# Shaping a minibinder against a COQ10 START domain protein

The target is a coenzyme Q-binding protein COQ10 START domain-containing protein from unclassified Hydrogenophilales; the sequence may be just one domain of it.

Target: MKTARYFALLFSLLVPPALANATADAPLTVIQNGSQLSVEGWLETRATREIAWSVLTDYEHFPEFVPGIRANRVLESQRRVKTIAQSGEIVAGLFRLLYDGTLRVEESPGEGLTILFLSGPFKDVSGEWRMPRAEKKLPLRLVYRMNMDMMKTPFPPPLAPSIAEQQVRTWVEVFAHEMDKRMDNRMERRKAN

Starting binder, 63 residues: MKKKKLSPEERAAATSALSELAKKIVEAMKDGDVEIEFEFSDDGVPLRLKMKDATIEIFIPAP

This is the structural model for those sequences.
Amino acid sequence: MKTARYFALLFSLLVPPALANATADAPLTVIQNGSQLSVEGWLETRATREIAWSVLTDYEHFPEFVPGIRANRVLESQRRVKTIAQSGEIVAGLFRLLYDGTLRVEESPGEGLTILFLSGPFKDVSGEWRMPRAEKKLPLRLVYRMNMDMMKTPFPPPLAPSIAEQQVRTWVEVFAHEMDKRMDNRMERRKAN
Amino acid sequence: MKKKKLSPEERAAATSALSELAKKIVEAMKDGDVEIEFEFSDDGVPLRLKMKDATIEIFIPAP
């Protein structure tokens, strides 16, 4: 009883705060085919495509606005390919994971990027951001998709879909928030000039 | 604070989750060393697994 109560309080302190302008309650698309799991979410932002892109590629500052990323360091950069060393933390109820890994990111400037874990407990997990090329109306909409083989991740299988869903929801929320914030800051600077 | 007993369904789910975690631990051991720490208490079992590139913590509440 004491340990369970204390543990619940500890987990409360690790839950990311709610963010404004995110689609926090929007349904995610979850597709499971055998052990393959795909989770897709989307965000809307007042930011321009240029600002959205700068946020998506601001890898070394992710720890400042992405809860759960503790470090994100670019090890190598060649044209549109980055190799990144990431340290992170995932918390879901009574489950907590601290991890280290390297990622390969392939950038398609202004259109999207792909992410592949090369090492660590999430090896072969992939992610993808898309900014549809023909999207010209505001607010700007971006799509994020995460793909994994549940048999190869450290998540207990009964928890894997809900953990992945929580991660994608948090990810789209914090990126939308940061994009909106940087857009507002740009507007503030232009007024001051 | 009253202890909360797990239902038969909740205990089965917890057992299943621990079984699948054990399988993942065995798979991880093929890639490197694994240290396991746990302590039994009246409230449950805090479990910590330390691996080369990961630390997993899970609390297993008492029945």
């Amino acid at each position: 009883m004491k340990t369970a109560r204390y543990f619940a309080l500890l987990f409360s302190l690790l839950v990311p705060p709610a963010l404004a302008n995110a689609t926090a309650d929007a349904p995610l698309t979850v597709i499971q085919n055998g052990s393959q799991l795909s989770v897709e979410g989307w965000l809307e932002t007042r930011a321009t495509r240029e600002i959205a892109w700068s946020v998506l590629t601001d890898y070394e500052h992710f720890p400042e606005f992405v809860p759960g990323i503790r470090a994100n360091r670019v090890l190598e950069s060649q044209r549109r390919v980055k190799t990144i060393a990431q340290s992170g933390e995932i918390v879901a109820g009574l489950f907590r994971l601290l991890y280290d890994g390297t990622l390969r990111v392939e950038e398609s400037p202004g259109e999207g990027l792909t992410i592949l874990f090369l090492s660590g407990p999430f090896k072969d997990v992939s992610g993808e951001w898309r900014m549809p090329r023909a999207e010209k109306k505001l607010p700007l909409r971006l799509v994020y998709r995460m793909n994994m083989d549940m048999m190869k991740t450290p998540f207990p299988p009964p928890l894997a879909p809900s953990i992945a869903e929580q991660q994608v929801r948090t990810w789209v929320e914090v990126f939308a928030h940061e994009m909106d914030k940087r857009m507002d800051n740009r507007m503030e600077r232009r007024k001051a000039n | 604070m009253k202890k909360k007993k797990l239902s038969p369904e909740e205990r089965a789910a917890a057992t299943s989750a621990l079984s699948e975690l054990a399988k993942k631990i065995v798979e991880a051991m093929k890639d490197g060393d694994v240290e396991i720490e746990f302590e039994f208490s009246d409230d449950g079992v805090p479990l910590r697994l330390k691996m080369k590139d990961a630390t997993i913590e899970i609390f297993i509440p008492a029945p």

The site spans a target strand from Phe95 to Asp100, loop residues Leu94, Gly120 and Pro121, the proline-rich stretch from Met151 to Pro157, and Lys2 and Ala4 near the N-terminus.

Every structure and binding verdict here is computed, not measured. Each step changes the working design, the best binder so far, and is judged against it.

## Step 1

Problem: The starting binder has no reliable pose, so its helix residue Leu21, loop residue Met29 and strand residue Ser41 have no assignable contacts. Does p.Leu21Met/p.Met29Gln/p.Ser41Tyr cost us any predicted binding?

Solution: No, it gains predicted binding and becomes the working design. Gln29 hydrogen-bonds to the backbone of target Thr153 and rests against Pro154, while Met21 and Tyr41 make no consistent contact. The new amide plausibly helps, but its effect is not isolated.

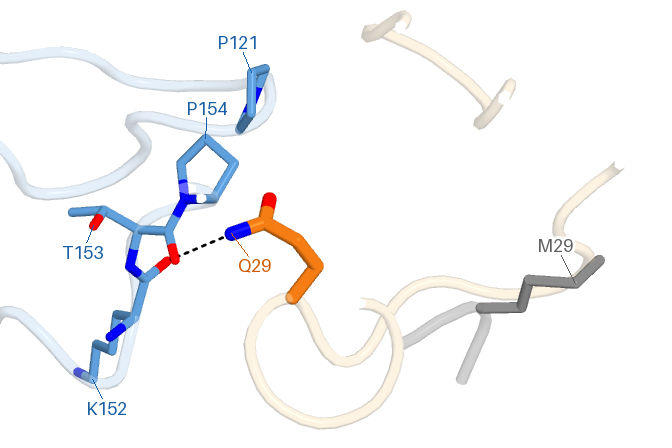
An overlay shows p.Met29Gln near target Thr153 and Pro154, with the old side chain gray, the new one orange and target residues blue. Here and below, any dashes link polar atoms that lie close in one sampled model; the text follows the consensus of the predictions, so the two can differ.

## Step 2

Problem: Besides the Gln29 contacts, binder loop residue Asp53 pairs backbones with target Asp100 and touches Gly120. On the binder's third strand, Ile56 meets target Phe95, and Glu57 forms a backbone hydrogen bond and salt bridge with Arg96. Is p.Gln29Tyr/p.Asp53Tyr/p.Ile56Trp/p.Glu57Trp predicted to enhance affinity, reduce it or be neutral?

Solution: Strongly affinity-reducing, with no reliable pose. Four bulky aromatics may crowd the interface, and tryptophan cannot keep the salt bridge.

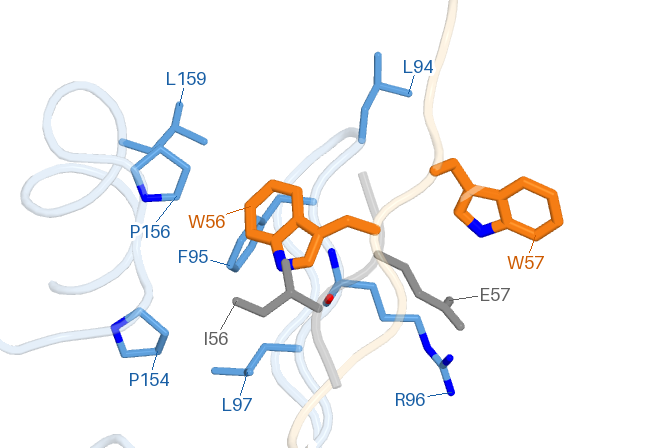
An overlay shows p.Ile56Trp/p.Glu57Trp near target Phe95, Arg96 and Leu97.

## Step 3

Problem: Binder Asp53 sits against target Asp100 and Gly120. Rank p.Asp53Asn against the working design: which is predicted to bind more strongly?

Solution: The working design; the variant has no dependable pose. Asparagine can make the same backbone bond, so the contacts do not explain this.

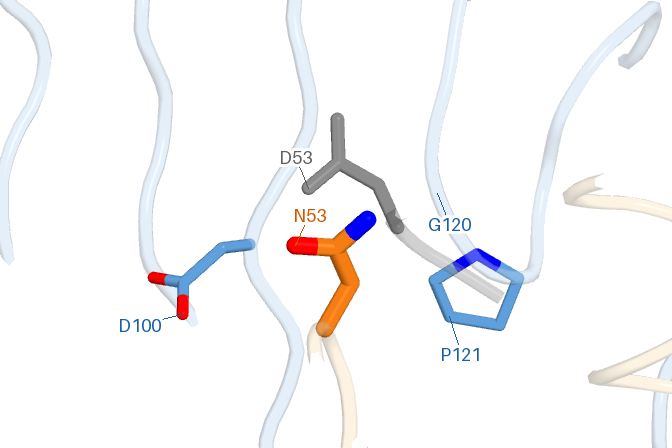
The close-up shows p.Asp53Asn with target Asp100, Gly120 and Pro121.

## Step 4

Problem: Binder Gln29 bonds to target Thr153, Ile56 touches Phe95, and Phe59 pairs with and leans on Leu94. Arg48, in the binder's second strand, has no lasting contact. How does p.Gln29Met/p.Arg48Glu/p.Ile56Val/p.Phe59Leu fare in the prediction?

Solution: Much worse, without a credible pose. Losing the Gln29 amide may matter, as may the charge reversal at 48.

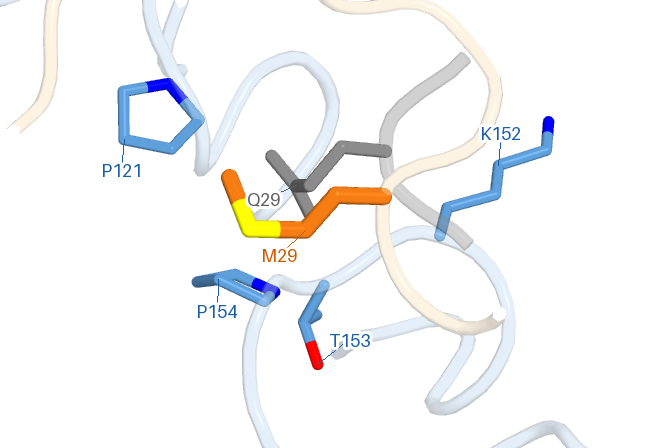
The close-up shows p.Gln29Met with target Lys152, Thr153 and Pro154.

## Step 5

Problem: Binder Ile56 lies against target Phe95. Does p.Ile56Val alone cost any predicted binding?

Solution: No cost; binding holds, though we keep isoleucine. The pose moves, and valine still reaches Phe95. A smaller branched hydrophobe apparently suffices, so this change alone is unlikely to explain step 4.

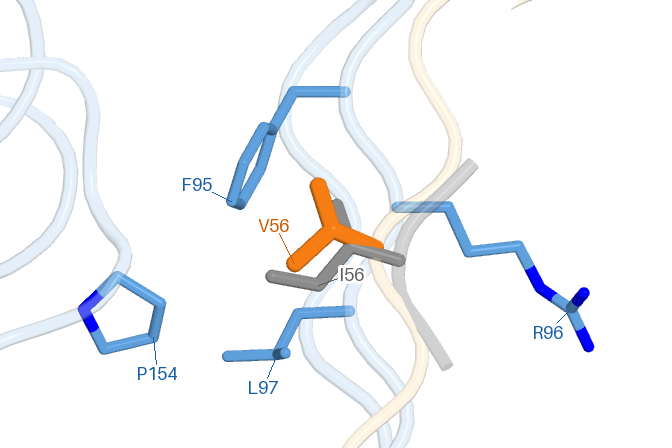
An overlay shows p.Ile56Val near target Phe95, Leu97 and Pro154.

## Step 6

Problem: Binder helix residue Ala28 only grazes target Met151, Lys152 and Thr153. How would you classify the predicted effect of p.Ala28Thr on affinity?

Solution: Neutral, and Ala28 stays. Threonine adds a hydrogen bond to the target Thr153 backbone, which may merely repay the cost of displacing water.

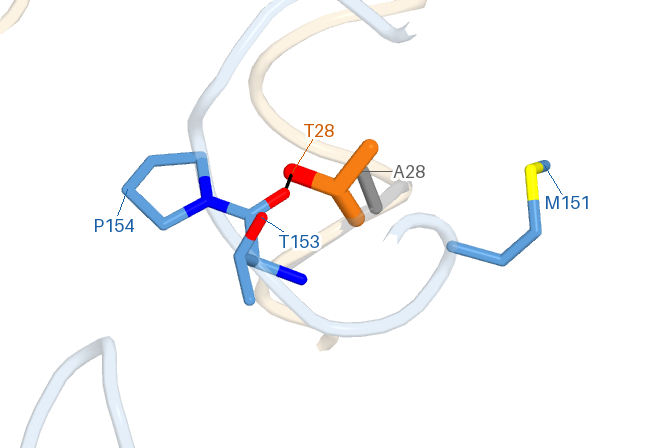
An overlay shows p.Ala28Thr near target Met151, Thr153 and Pro154.

## Step 7

Problem: Binder Asp53 pairs with target Asp100. Along the third strand, Thr55 pairs with and touches target Leu98, Ile58 meets Phe95, and Pro61 meets Leu94. Which is predicted to bind more strongly, p.Asp53Arg/p.Thr55Ile/p.Ile58Val/p.Pro61Thr or the working design?

Solution: The working design, by far. The variant finds no settled pose, perhaps because four changes disturb the paired strand at once.

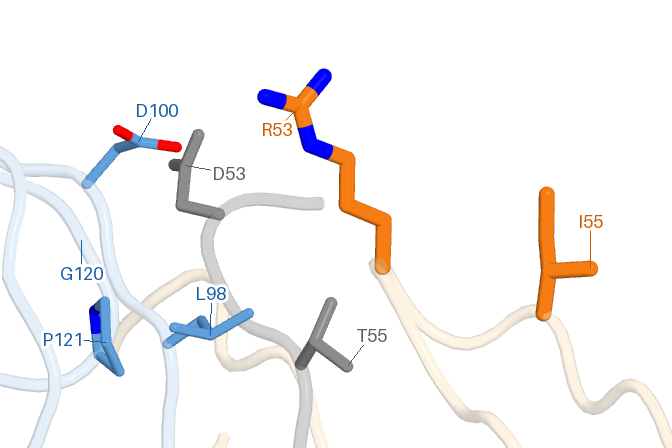
An overlay shows p.Asp53Arg/p.Thr55Ile near target Leu98, Asp100 and Gly120.

## Step 8

Problem: Binder helix residue Lys24 has no regular target partner. How is p.Lys24Pro predicted to fare?

Solution: Better, and we carry it forward. In a shifted pose, Pro24 meets target Pro157 and binder Ile25 gains Pro156. Packing lapses between binder Gln29, Thr55 and Glu57 and target Pro154, Leu98 and Arg96, respectively. Proline often bends a helix, and here it may seat the helix better against the nonpolar target rings.

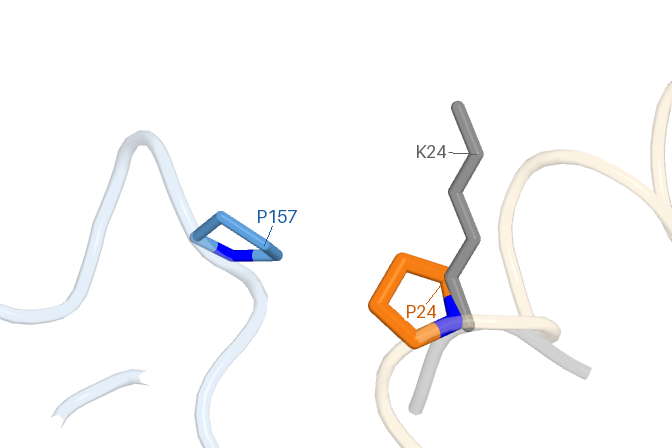
An overlay shows p.Lys24Pro near target Pro157.

## Step 9

Problem: Binder helix residue Ile25 nestles against target Pro154 and Pro156. Does p.Ile25Asn cost us predicted binding?

Solution: Yes, binding is lost. Asn25 scarcely reaches Pro154. As the pose shifts, binder Gln29 leaves target Pro121 and binder Ile60 picks up target Leu10. A polar amide probably covers proline rings less well than isoleucine does.

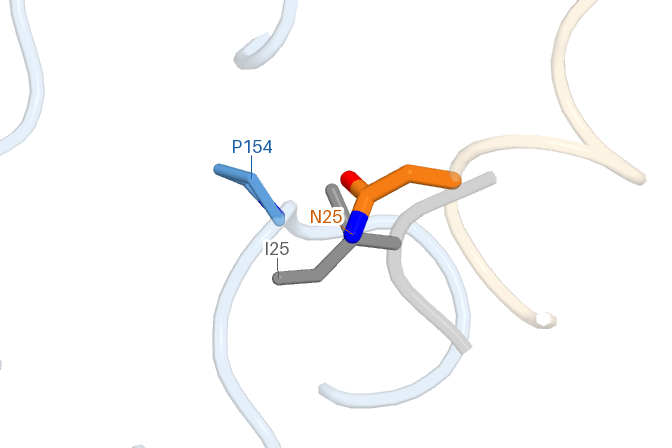
An overlay shows p.Ile25Asn near target Pro154.

## Step 10

Problem: Pro8, in the binder's helix, makes no consistent target contact. Is p.Pro8Asp predicted to be affinity-enhancing, affinity-reducing or neutral?

Solution: Neutral, and not adopted. Asp8 also has no partner. The pose moves, bringing binder Pro61 to target Leu13 and parting binder Pro24 from target Pro157, so that last contact seems dispensable.

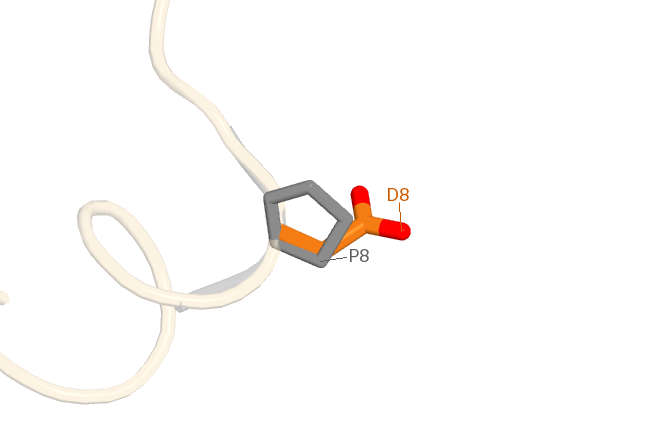
An overlay shows p.Pro8Asp, with no target residue close enough to draw.

## Step 11

Problem: Binder loop residue Asp43 has no lasting target contact. How does p.Asp43Asn rank against the working design in predicted binding?

Solution: They look equivalent, so Asp43 stays. Asn43 finds no partner either, suggesting the charge matters little. In the shifted pose, binder Gln29 regains target Pro154 while binder Pro24 loses Pro157.

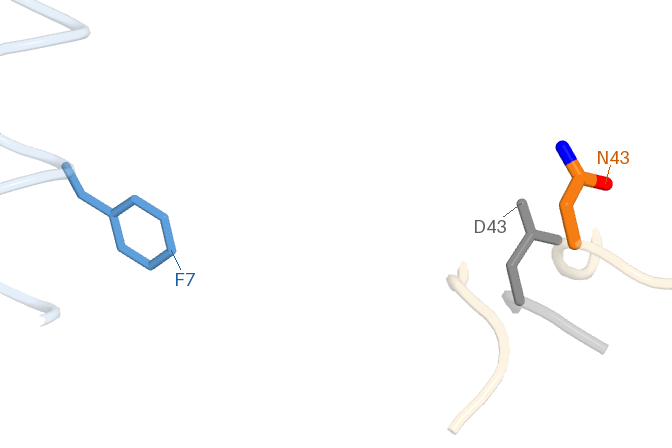
The close-up shows p.Asp43Asn with target Phe7.

## Step 12

Problem: Binder Ile25 covers target Pro154 and Pro156, Glu57 pairs with Arg96 by backbone and charge, Ile58 touches Phe95, and Pro61 touches Leu94. How does p.Ile25Leu/p.Glu57Lys/p.Ile58Gly/p.Pro61Arg fare in the model?

Solution: Far worse, with no trustworthy pose. Lysine may repel target Arg96, and glycine removes a packing side chain while loosening the strand. We cannot apportion the blame.

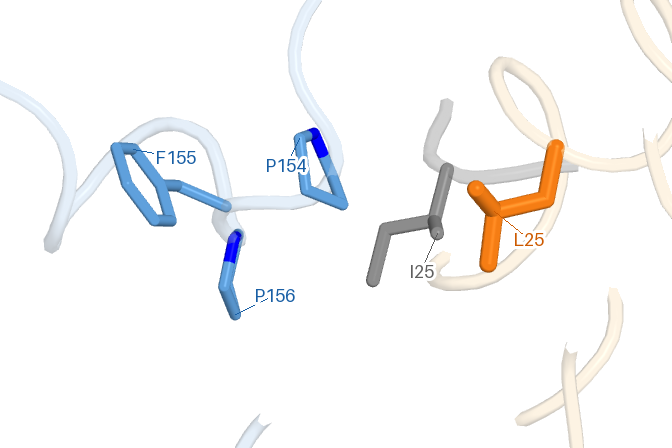
An overlay shows p.Ile25Leu near target Pro154, Phe155 and Pro156.

## Step 13

Problem: Binder Pro24 touches target Pro157, while strand residues Ala54 and Ile58 touch target Pro121 and Phe95. Is there a predicted binding cost to p.Pro24Lys/p.Ala54Glu/p.Ile58Met?

Solution: Yes, a large one, and no reliable pose remains. Lysine undoes step 8, but earlier designs docked with it. That suggests the other changes contribute, perhaps by pressing a charge against target Pro121.

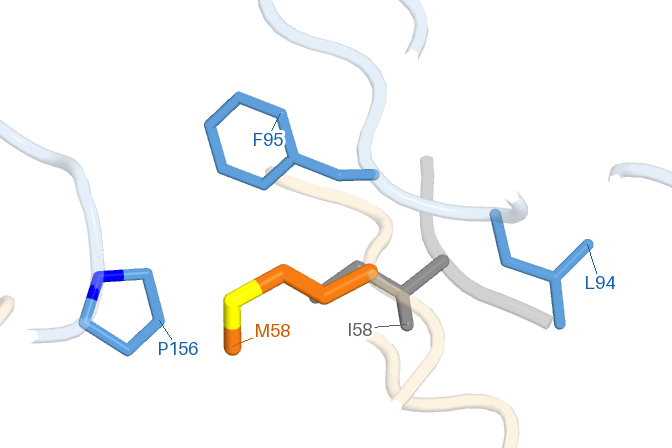
The close-up shows p.Ile58Met with target Leu94, Phe95 and Pro156.

## Step 14

Problem: Binder Ala28 touches target Lys152, and second-strand Pro46 touches target Tyr6. Binder Asp53 meets target Asp100 and Gly120, and Ile56 meets Phe95, Leu97 and Pro154. How would you classify p.Ala28Gly/p.Pro46Leu/p.Asp53Asn/p.Ile56Val for predicted affinity?

Solution: Strongly affinity-enhancing; this becomes the working design. Gly28 only brushes target Met151 and Lys152, Leu46 has no steady partner, Asn53 keeps the old contacts, and Val56 retains only Phe95. With the pose shifted, binder Ile25 gains target Phe155 and Gln29 bonds to the Lys152 backbone.

Smaller side chains may let the binder settle differently, and replacing proline may regularize its second strand. No change earns individual credit: in an earlier design, Asn53 alone was worse and Val56 alone neutral.

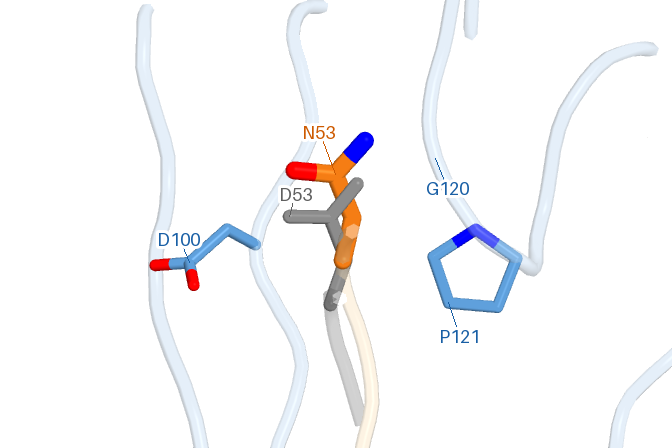
The close-up shows p.Asp53Asn with target Asp100, Gly120 and Pro121.

## Step 15

Problem: Pro63, the binder's last residue, has no consistent target contact. Which is predicted to bind more strongly, p.Pro63Asp or the working design?

Solution: The working design, by a wide margin. Asp63 has no partner either, though binder Ile25 loses target Phe155. The contacts do little to explain so large a drop.

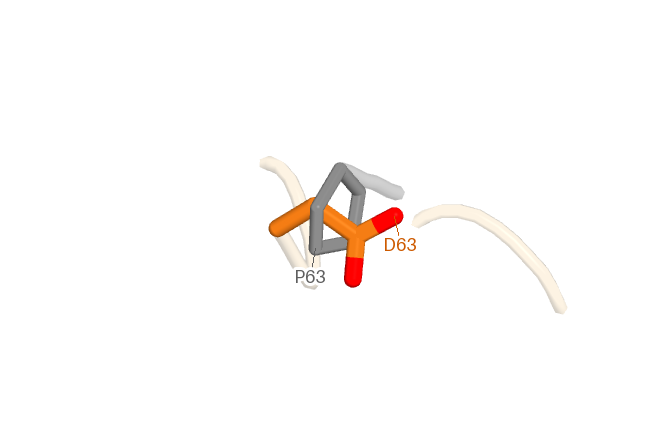
The close-up shows p.Pro63Asp, with no target residue within drawing range.

## Step 16

Problem: Glu39, in the binder's first strand, has no regular target partner. How is p.Glu39Lys predicted to fare?

Solution: About equally, so Glu39 stays. Lys39 also makes no lasting contact, which probably explains why reversing the charge is tolerated.

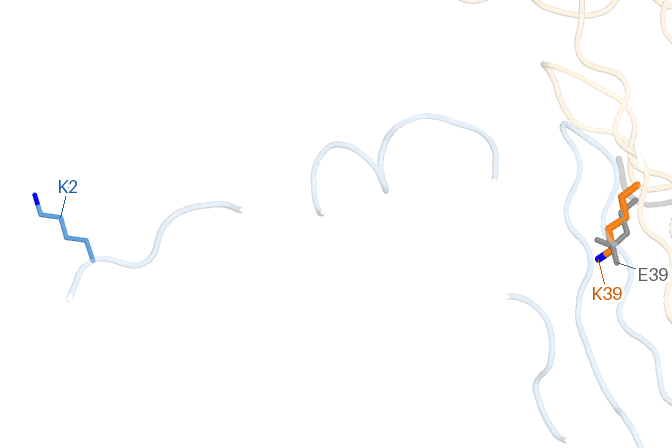
The close-up shows p.Glu39Lys with target Lys2.

## Step 17

Problem: Binder Phe59 pairs backbones with target Leu94 and leans on it. Does p.Phe59Leu cost any predicted binding?

Solution: No, binding holds, though we keep phenylalanine. Leu59 preserves both interactions and adds target Ala4, while binder Tyr41 gains target Thr3 and Phe7. An aromatic ring seems unnecessary at 59.

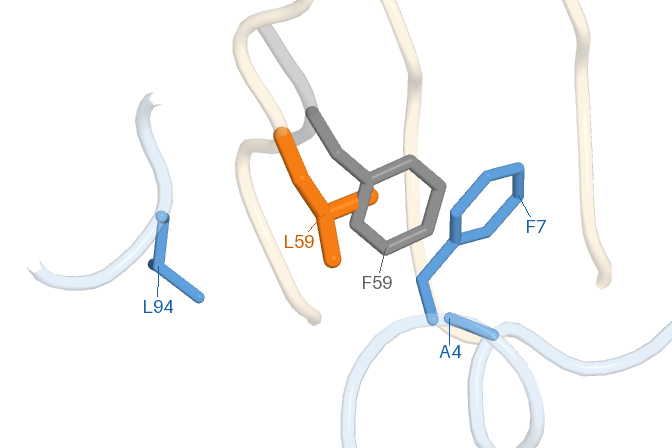
The close-up shows p.Phe59Leu with target Ala4, Phe7 and Leu94.

## Step 18

Problem: Binder helix residues Pro8 and Ala14 lack steady target contacts, while Phe59 holds target Leu94. Is p.Pro8Asp/p.Ala14Thr/p.Phe59Leu predicted to enhance affinity, reduce it or be neutral?

Solution: Strongly affinity-reducing. Asp8 and Thr14 find no partners, and Leu59 keeps target Leu94 and adds Phe7. Binder Gln29 gains target Pro154 and Tyr41 gains Thr3, but Ile25 loses Phe155, as in step 15. Threonine may weaken the helix, but it is never tested alone, and Asp8 was neutral only in an earlier design.

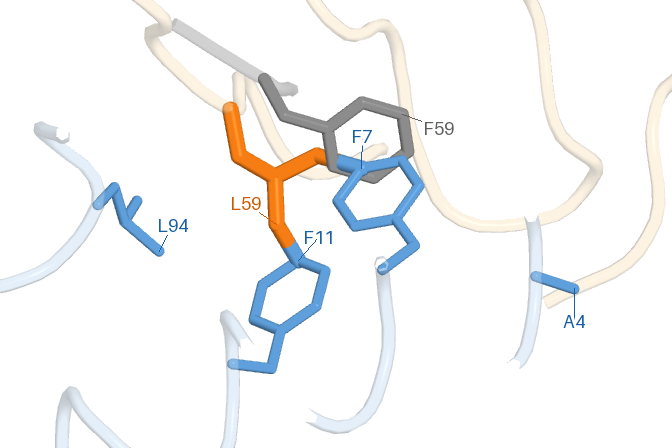
The close-up shows p.Phe59Leu with target Phe7, Phe11 and Leu94.

## What this target wants

The best design comes from step 14 and includes the changes from steps 1 and 8. It has a confidently modelled interface and is predicted to bind far better than the start.

Final binder: MKKKKLSPEERAAATSALSEMAKPIVEGQKDGDVEIEFEFYDDGVLLRLKMKNATVEIFIPAP

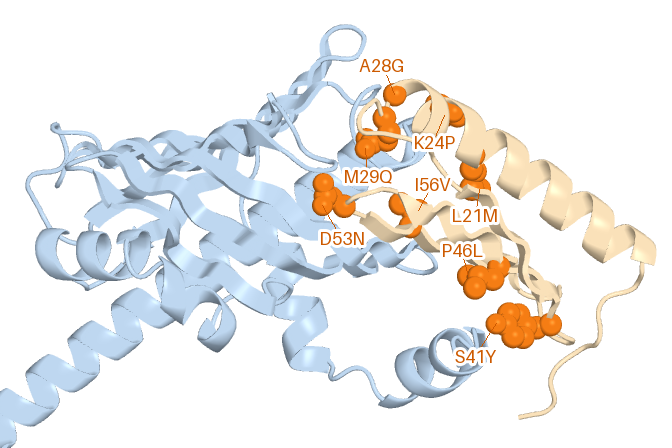
The final complex shows the target in pale blue, the binder in pale orange and side chains that differ from the start as orange spheres.

The predictions favor a binder strand that pairs with the target's strand. Binder Asn53, Thr55, Glu57 and Phe59 form backbone hydrogen bonds with target Asp100, Leu98, Arg96 and Leu94, respectively. The side chains suit their neighbors: small Ala54 on target Pro121, branched Val56 and Ile58 on Phe95, acidic Glu57 opposite Arg96, and nonpolar Phe59 and Pro61 on Leu94. Leucine also serves at 59.

They also favor a nonpolar helix surface against the target's proline-rich stretch, with proline at binder position 24 and isoleucine at 25 covering target Pro154, Phe155 and Pro156. Nearby, binder Gln29 offers an amide to the backbones of target Pro121 and Lys152. Binder Tyr41 adds a contact with target Lys2.

They disfavor asparagine at binder position 25 and aspartate at 63. Bulky aromatics, a positive charge at 57 and glycine at 58 look risky, though they appear only in combinations. Extra contacts alone promise no predicted gain, and each change needs judging in the design that will carry it.